Review of a minibinder designed against a DUF4269 domain-containing protein

The starting design is a 72-residue minibinder with three helices, three strands and an acidic N-terminal tail. It has no confidently predicted placement on its target, a DUF4269 domain-containing protein from Alphaproteobacteria. All structures and binding effects described here are computed, and however reasonable they look, none has been measured.

Target sequence: MTERPTYQEALRRTNLLRILAPFDPHVVGTLPLGLARPGSDIDIVCCATDRSSVATLLWEHFREADDFALYQWSARGRPVVAKLSTYGWPFEIFVSSTPVQDQAGWRHFEVEKRLLTLGGPAFHTAICALRTGGVKTEPAFARALKLEGDPYAVLYDLFSTSDNQLMRS

Starting design: QEEEEKLIRIARRRDGKWTLTIPKSARSKDPDFAKLISELRRRGVVVIVVDDDDDDDAVKLFTKLAEALLKR

Co-folded model of the target and the binder:
Amino acid sequence: MTERPTYQEALRRTNLLRILAPFDPHVVGTLPLGLARPGSDIDIVCCATDRSSVATLLWEHFREADDFALYQWSARGRPVVAKLSTYGWPFEIFVSSTPVQDQAGWRHFEVEKRLLTLGGPAFHTAICALRTGGVKTEPAFARALKLEGDPYAVLYDLFSTSDNQLMRS
Amino acid sequence: QEEEEKLIRIARRRDGKWTLTIPKSARSKDPDFAKLISELRRRGVVVIVVDDDDDDDAVKLFTKLAEALLKR
């Protein structure tokens, strides 16, 4: 079985962050959080007013990559999503007209990162155990914090909560 | 949630051919629709037309992707 590079090396080899530099790209998802599982994607969020031009740019660079696909959502601002596989890693690039700091993917990532930092190794272990049991990431965080309601909405709302208030959780 | 909310899709098949899934409404909004579809099919692109809720943004993306496929 051929070993694939680290996700950081794969990112570098694609040159994706440089290609997307005009569009405020950020790597998010479970890999930079240290929560990845064997099938985890390299997830990138970015922002562009002209999403079709970004779609064309990604096609021009990556059309020969395995499993290359582009599609547009019908709702929620109609973001464009690109998927591709290269260097043994699946990639997903999310292109929205919403500023990255206001995107759910970014806000969930930032809250999760802050919580893992504040909760330390014990909290990290608790999240991993829930995920091994089949619980998705945001529900795992909500359950570990004993928060009620829709996990995705609840974590989104924690983005504006101070570290002191998060520690009381 | 991803699949039922998709309006436009371009993907590479295992046999190397491209599939372009487009909204039916593009026919009424793009005066060159029939010509573009015919040329795409002539070049080996699998074109699938699906029912949709009338969407101007989908037509813009269709045009850009069709042009990109024809340039390759």
């Amino acid at each position: 079985m051929t070993e694939r590079p680290t996700y950081q090396e794969a990112l570098r080899r694609t040159n994706l962050l440089r290609i997307l530099a005009p569009f405020d790209p950020h790597v998010v998802g479970t890999l930079p959080l240290g929560l990845a599982r064997p099938g985890s994607d390299i997830d990138i969020v970015c922002c562009a007013t002209d999403r079709s031009s970004v779609a064309t740019l990604l096609w021009e660079h990556f059309r020969e990559a395995d499993d290359f696909a582009l599609y547009q959502w019908s709702a929620r601002g109609r973001p464009v999503v690109a998927k591709l596989s290269t260097y043994g890693w699946p990639f997903e690039i999310f292109v929205s007209s919403t500023p990255v700091q206001d995107q759910a993917g970014w806000r969930h990532f930032e809250v999760e990162k802050r919580l893992l930092t504040l909760g330390g190794p014990a909290f990290h272990t608790a999240i991993c155990a829930l995920r091994t049991g089949g619980v998705k990431t945001e529900p795992a965080f909500a359950r570990a914090l004993k928060l009620e309601g829709d996990p995705y909405a609840v974590l989104y709302d924690l983005f504006s909560t101070s570290d002191n208030q998060l520690m009381r959780s | 949630q991803e699949e039922e909310e998709k309006l436009i899709r371009i993907a590479r098949r295992r046999d190397g051919k491209w599939t372009l899934t487009i909204p039916k409404s593009a026919r009424s909004k793009d005066p060159d629709f029939a010509k573009l579809i015919s040329e795409l099919r002539r070049r080996g692109v699998v074109v699938i037309v699906v029912d949709d809720d009338d969407d101007d943004d989908a037509v813009k993306l269709f045009t850009k992707l069709a042009e990109a496929l024809l340039k390759r």

Each variant is made from, and compared with, the baseline, meaning the best design up to that point. Residues belong to the binder unless identified as the target's.

1. Lys60Arg and Leu61Lys in the third helix, with Arg72Leu at the C-terminus, are predicted to weaken binding. The substitutions keep one positive charge, add another in place of a hydrophobic side chain, and remove a third. Neither design docks convincingly, so contacts cannot explain the result, and the starting design remains the baseline.

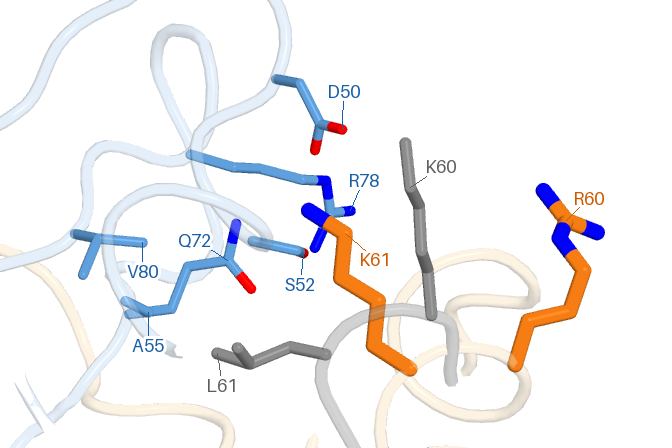
Leu61Lys and Lys60Arg are shown with old side chains in gray and new ones in orange, near target Asp50, Ser52, Ala55, Gln72, Arg78 and Val80 in blue. Dashes in these pictures mark polar contacts in a single prediction; the text counts only contacts that most of the models share.

2. Asp55Tyr, in the loop before the third helix, and Leu61Thr are together computed to be unfavorable. The loop loses a negative charge, and the helix gains a smaller, more polar residue that is generally a poorer helix former. With the placement still uncertain, neither can be singled out, and both are dropped.

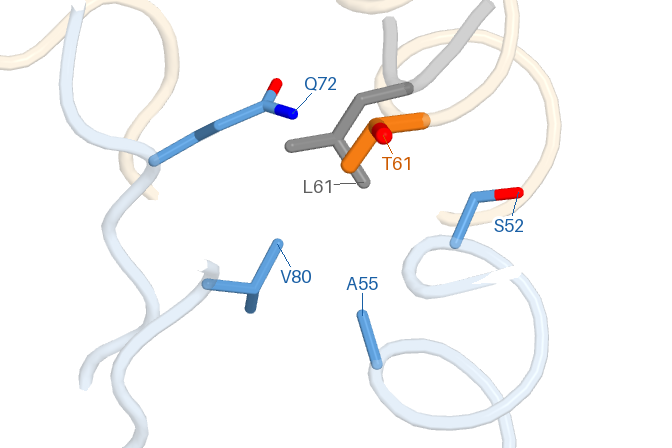
Leu61Thr is shown near target Ser52, Ala55, Gln72 and Val80.

3. Leu61Lys alone is expected to hurt. There is still no reliable interface to inspect, but this substitution could account for at least part of the loss in variant 1. Since every variant so far makes position 61 more polar and fares worse, a reasonable inference is that it needs a hydrophobic side chain. Leucine stays.

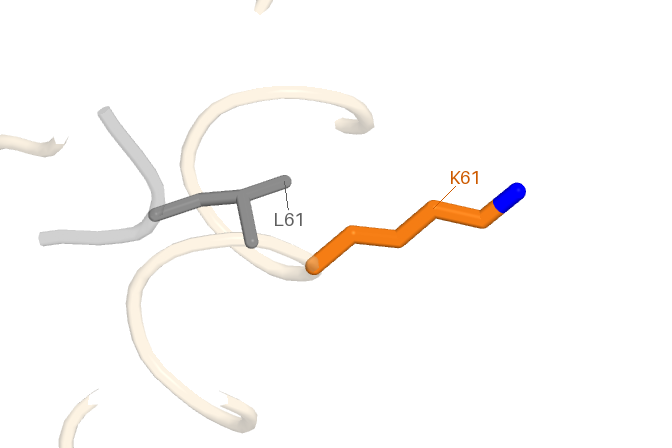
Leu61Lys is shown with the old binder laid onto the new pose and no target residue close enough to draw.

4. Ile37Leu, in the second helix, leaves predicted binding about the same. Exchanging these isomers moves a branch point while preserving size and hydrophobicity, and the binder still finds no definite site. The baseline is unchanged.

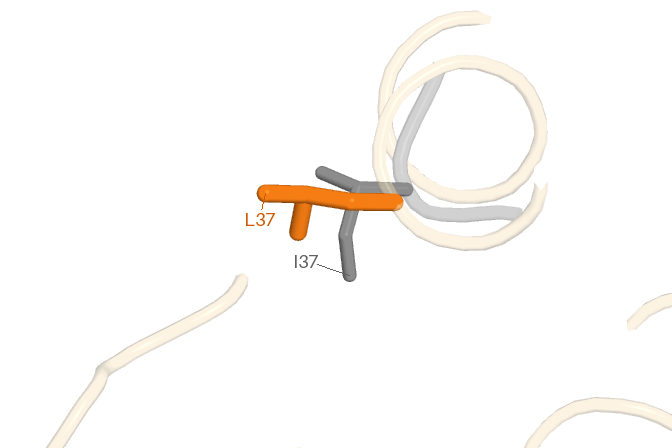
Ile37Leu is shown with no target residue near enough to appear.

5. Arg9Val, in the first strand, is predicted to stabilize the complex. The binder now takes a defined position, with Val9 against Tyr71 on a strand of the target. Valine is branched at its beta carbon and favors an extended backbone, so it may prepare this segment to lie alongside the target's strand while offering the aromatic ring a compact nonpolar partner. This variant becomes the baseline.

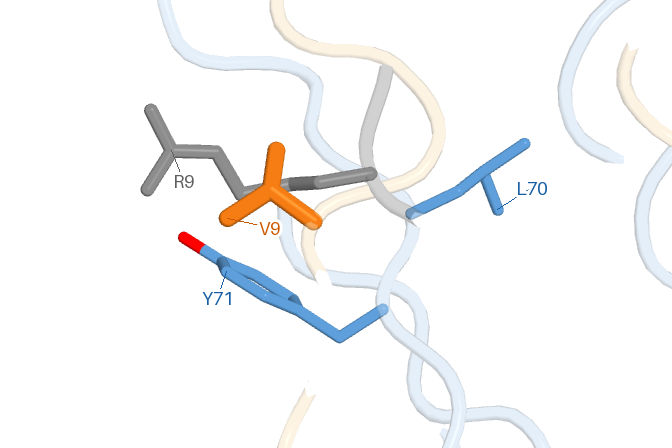
Arg9Val is shown beside target Leu70 and Tyr71.

6. Glu5Arg in the N-terminal tail and Ala58Asn in the third helix have a neutral predicted effect. Arg5 rests on target Ala75 just as the glutamate does, which suggests that this contact is indifferent to the sign of the charge. Ala58 makes a hydrogen bond from its backbone to target Gln72, whereas Asn58 only grazes that residue. Neither substitution is kept.

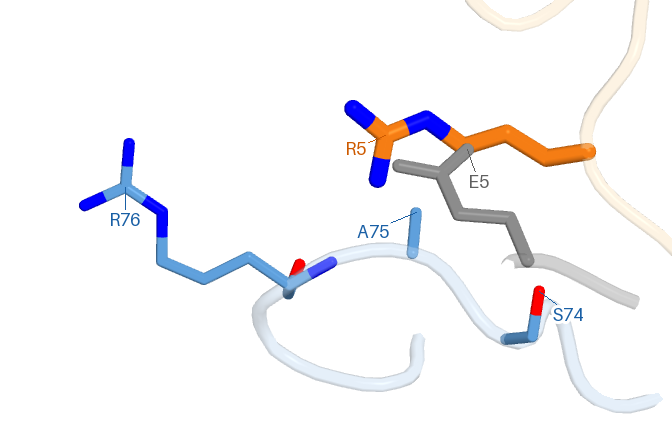
Glu5Arg is shown near target Ser74, Ala75 and Arg76, with the old binder laid onto the new pose.

7. With Lys6Tyr, Asp57Glu and Arg72Gln, the binder is predicted to bind more tightly. In the tail, Tyr6 keeps the backbone pairing with target Ser74 and trades a second hydrogen bond for packing against it, while Ile8 also comes to rest on that serine. At the start of the third helix, Glu57 preserves the salt bridge to target Arg51 with a longer side chain. The C-terminal Arg72 forms a salt bridge with target Glu64 but also presses against the like-charged target Arg63; glutamine makes neither contact. Arg13 loses its hydrogen bond to the backbone of target Arg63. Relief of charge repulsion may contribute, although the three effects cannot be separated. All three are carried forward.

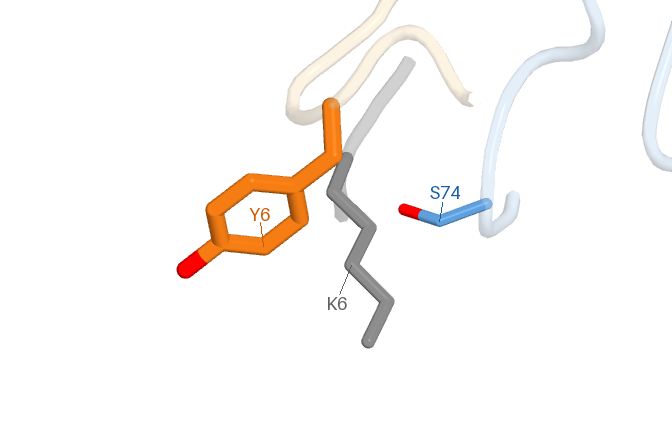
Lys6Tyr is shown next to target Ser74.

8. The predicted effect of Glu5Phe with Asp55Glu is strongly negative. In the baseline, Glu5 only brushes target Arg76, and Asp55 forms a salt bridge with target Arg78; in the variant, the whole placement becomes uncertain. An exposed aromatic ring may suit the tail poorly, or the longer acid may misalign the salt bridge, but no dependable contacts remain to decide between them. The baseline stands.

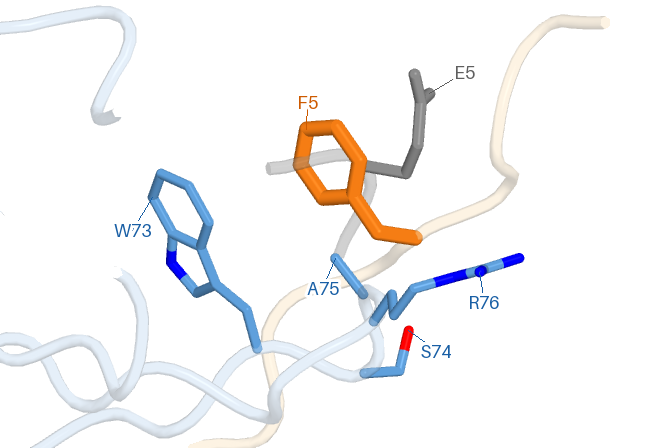
Glu5Phe is shown near target Trp73, Ser74, Ala75 and Arg76.

9. Gln1Lys, Glu4Phe and Tyr6Phe, all in the tail, are predicted to destabilize the complex. Position 1 makes no lasting contact either way, and Phe4 only just reaches target Ser74. Phe6 retains the backbone pairing and packing with that serine and adds a hydrogen bond. Ile8 loses its contact there, while Glu5 meets target Ala75 and Arg13 recovers its bond to the backbone of target Arg63. These mixed changes do not clearly explain the loss, though a less acidic tail with a largely unburied ring is a possible cause. All three are discarded.

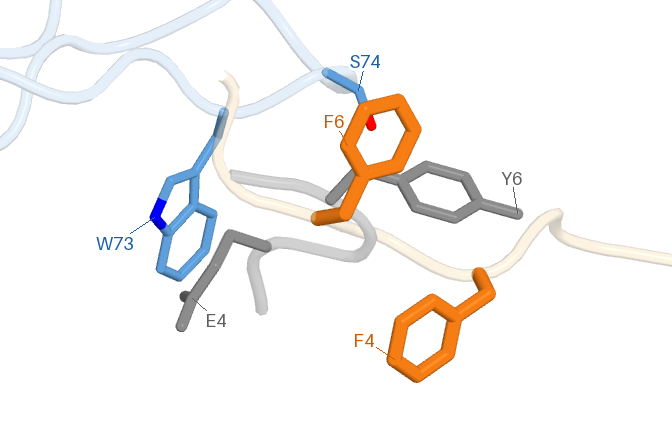
Tyr6Phe and Glu4Phe are shown near target Trp73 and Ser74.

10. Ala11Leu in the first strand and Val49Leu in the third are computed to be favorable. Like alanine, Leu11 pairs its backbone with target Leu70 and packs against it, but it also reaches Trp59 on the neighboring target helix. Position 49 stays out of the interface, making added hydrophobic burial at position 11 the likelier explanation, though the pair is not separated. Elsewhere, Glu5, Arg13 and Glu57 gain contacts with target Ala75, Arg63 and Arg78, respectively, while Arg13 gives up backbone pairing with target Phe68 and Leu65 leaves target Trp59. Both leucines enter the baseline.

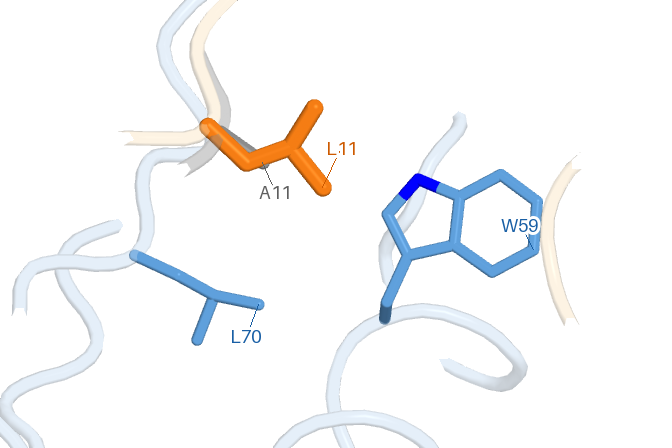
Ala11Leu is shown with target Trp59 and Leu70.

11. Leu69Met, near the end of the third helix, is expected to help. Both side chains lie against target Trp59, but methionine is unbranched and flexible, and its polarizable sulfur interacts well with aromatic rings, so it may fit the indole more closely. Ile8 also gains packing with target Arg78, and the binder's Gln72 with target Arg63. The methionine is retained.

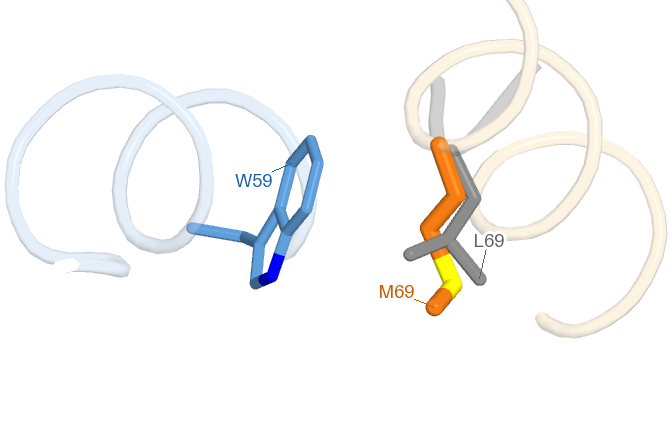
Leu69Met is shown against target Trp59.

12. Tyr6Ala makes little difference to predicted binding. Alanine loses the packing on target Ser74 but keeps both hydrogen bonds that its backbone makes there. Val9 gains contact with target Gln72, while Ile8 and Trp18 lose theirs with target Arg78 and Trp59. Position 6 therefore seems to contribute mainly through its backbone, which casts doubt on the ring as the source of the gain in variant 7. With no advantage to alanine, the baseline keeps tyrosine.

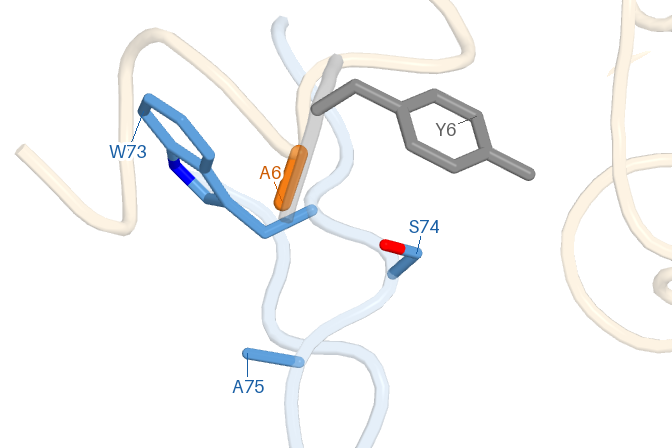
Tyr6Ala is shown near target Trp73, Ser74 and Ala75.

13. For Leu7Pro with Ile8Leu, where the tail enters the first strand, the predicted effect is positive. Leu7 touches target Tyr71 and Trp73, whereas Pro7 touches only the tryptophan. Leu8 keeps the isoleucine's backbone pairing with target Gln72 and its packing on target Trp73, Ser74 and Arg78. No new partner accounts for the gain; proline may stiffen the approach to the strand, or leucine may fit the same space better. The pair joins the baseline.

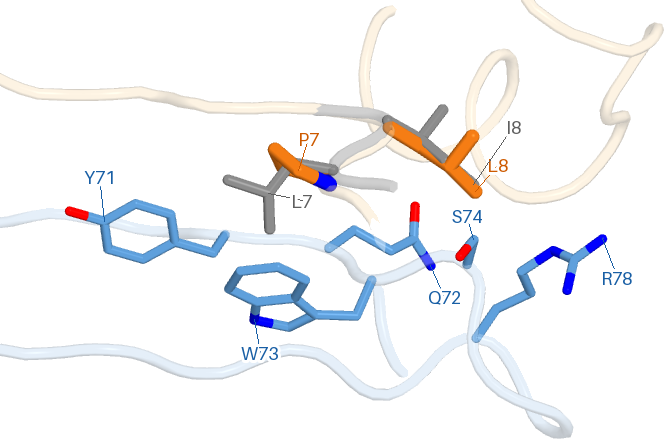
Ile8Leu and Leu7Pro are shown with target Tyr71, Gln72, Trp73, Ser74 and Arg78.

14. Val9Arg and Leu11Ala, which restore two starting residues, are predicted to make binding much weaker. Arg9 lies on target Tyr71 and lacks the valine's backbone pairing and packing with target Gln72. Ala11 loses target Trp59 and Leu70, including the backbone pairing, and merely skims target Phe68 and Ala69. The binder shifts: Glu5 leaves target Ala75, Tyr6 exchanges its hydrogen bonds with target Ser74 for packing on target Tyr71 and Trp73, and Pro7 moves onto the serine. The strand appears to have slipped out of alignment, and the baseline is kept.

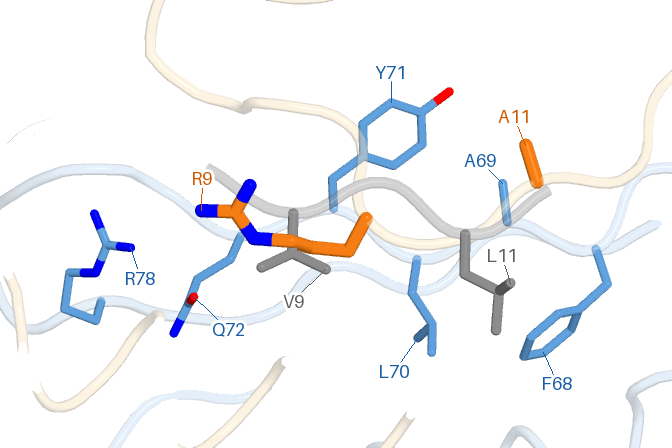
Leu11Ala and Val9Arg are shown along target Phe68 through Gln72 and Arg78, with the old binder laid onto the new pose.

15. Val9Arg by itself is also computed to be strongly unfavorable. The arginine packs against target Tyr71 and hydrogen-bonds to it, but again loses the backbone pairing with target Gln72. Ile10 now pairs with target Leu70 and touches target Gln72, Glu5 meets target Trp73, and Leu8 loses its packing on target Trp73, Ser74 and Arg78. Arginine is thus enough for a large predicted loss even with Leu11 present. Together with variant 5, this suggests that valine holds the strand in register, which a new side-chain hydrogen bond cannot make up for. Val9 stays.

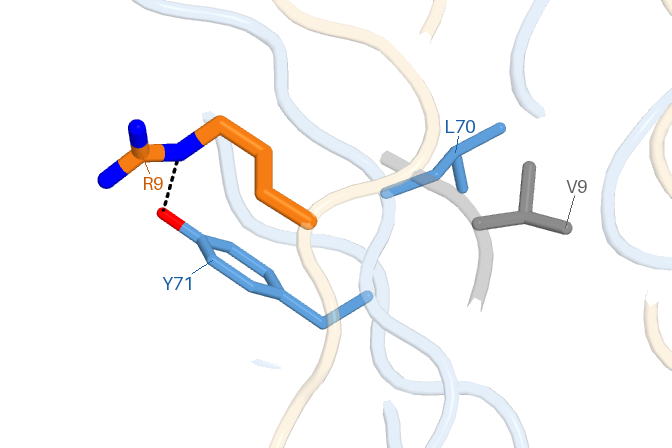
Val9Arg is shown beside target Leu70 and Tyr71.

16. Glu5Asn with Leu61Phe is predicted to tighten binding. Asn5 keeps the contact with target Ala75, adds a hydrogen bond to its backbone, and reaches target Trp73. Leu61 touches target Ser52 and Gln72, and the larger Phe61 extends this to target Ala55 and Val80, apparently filling more of the space between the target's helix and sheet. That agrees with the earlier losses for lysine and threonine here, although the gain cannot be divided between the two substitutions. Lys60 loses a salt bridge to target Asp50, Lys64 a hydrogen bond to target Ser53, and Ala68 its contact with target Trp59. Both substitutions are kept.

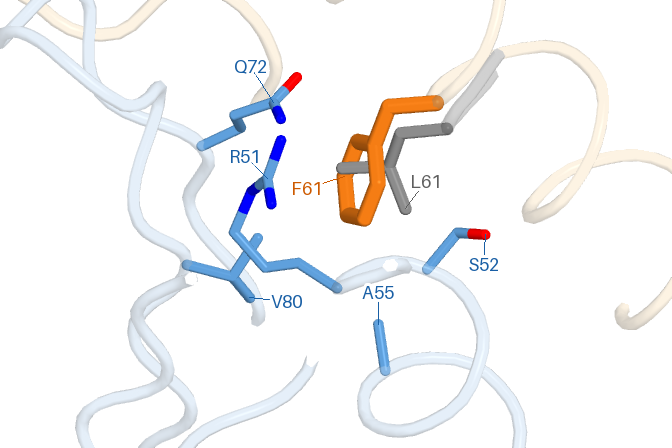
Leu61Phe is shown among target Arg51, Ser52, Ala55, Gln72 and Val80.

Variant 16 is the best design overall, with a confidently modelled interface and far stronger predicted binding than the start. It carries Glu5Asn, Lys6Tyr, Leu7Pro, Ile8Leu, Arg9Val, Ala11Leu, Val49Leu, Asp57Glu, Leu61Phe, Leu69Met and Arg72Gln.

Final design: QEEENYPLVILRRRDGKWTLTIPKSARSKDPDFAKLISELRRRGVVVILVDDDDDDEAVKFFTKLAEAMLKQ

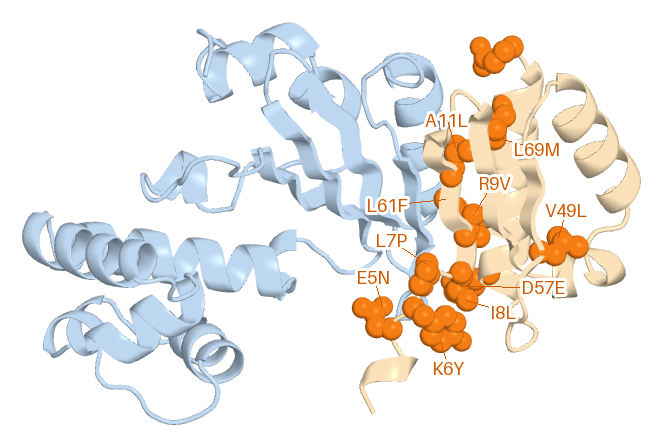
The final complex is shown with the target in pale blue, the binder in pale orange, and side chains that differ from the start as orange spheres.

The predictions favor a binder that lays a strand along target residues 70 to 74 and sets a helix against the adjacent target helix. Backbone hydrogen bonds join Leu11 to target Leu70, Leu8 and Val9 to target Gln72, and Tyr6 to target Ser74. Position 9 does best with the compact, strand-forming valine, and position 11 with a hydrophobic side chain long enough to reach target Trp59. Proline and leucine suit positions 7 and 8 against target Trp73, and asparagine at 5 can bond to the backbone of target Ala75, while the side chain at 6 matters little.

On the helix, the models favor a large hydrophobic residue at 61, toward target Ala55 and Val80, and methionine at 69, which joins Leu11 and Trp18 around target Trp59. Acidic residues at 55 and 57 meet target Arg78 and Arg51, and a neutral residue at 72 sits beside target Arg63. The predictions argue most clearly against arginine at 9 and lysine at 61, and more tentatively, since they appear only in combinations, against threonine at 61, phenylalanine at 4 or 5, and replacing Asp55.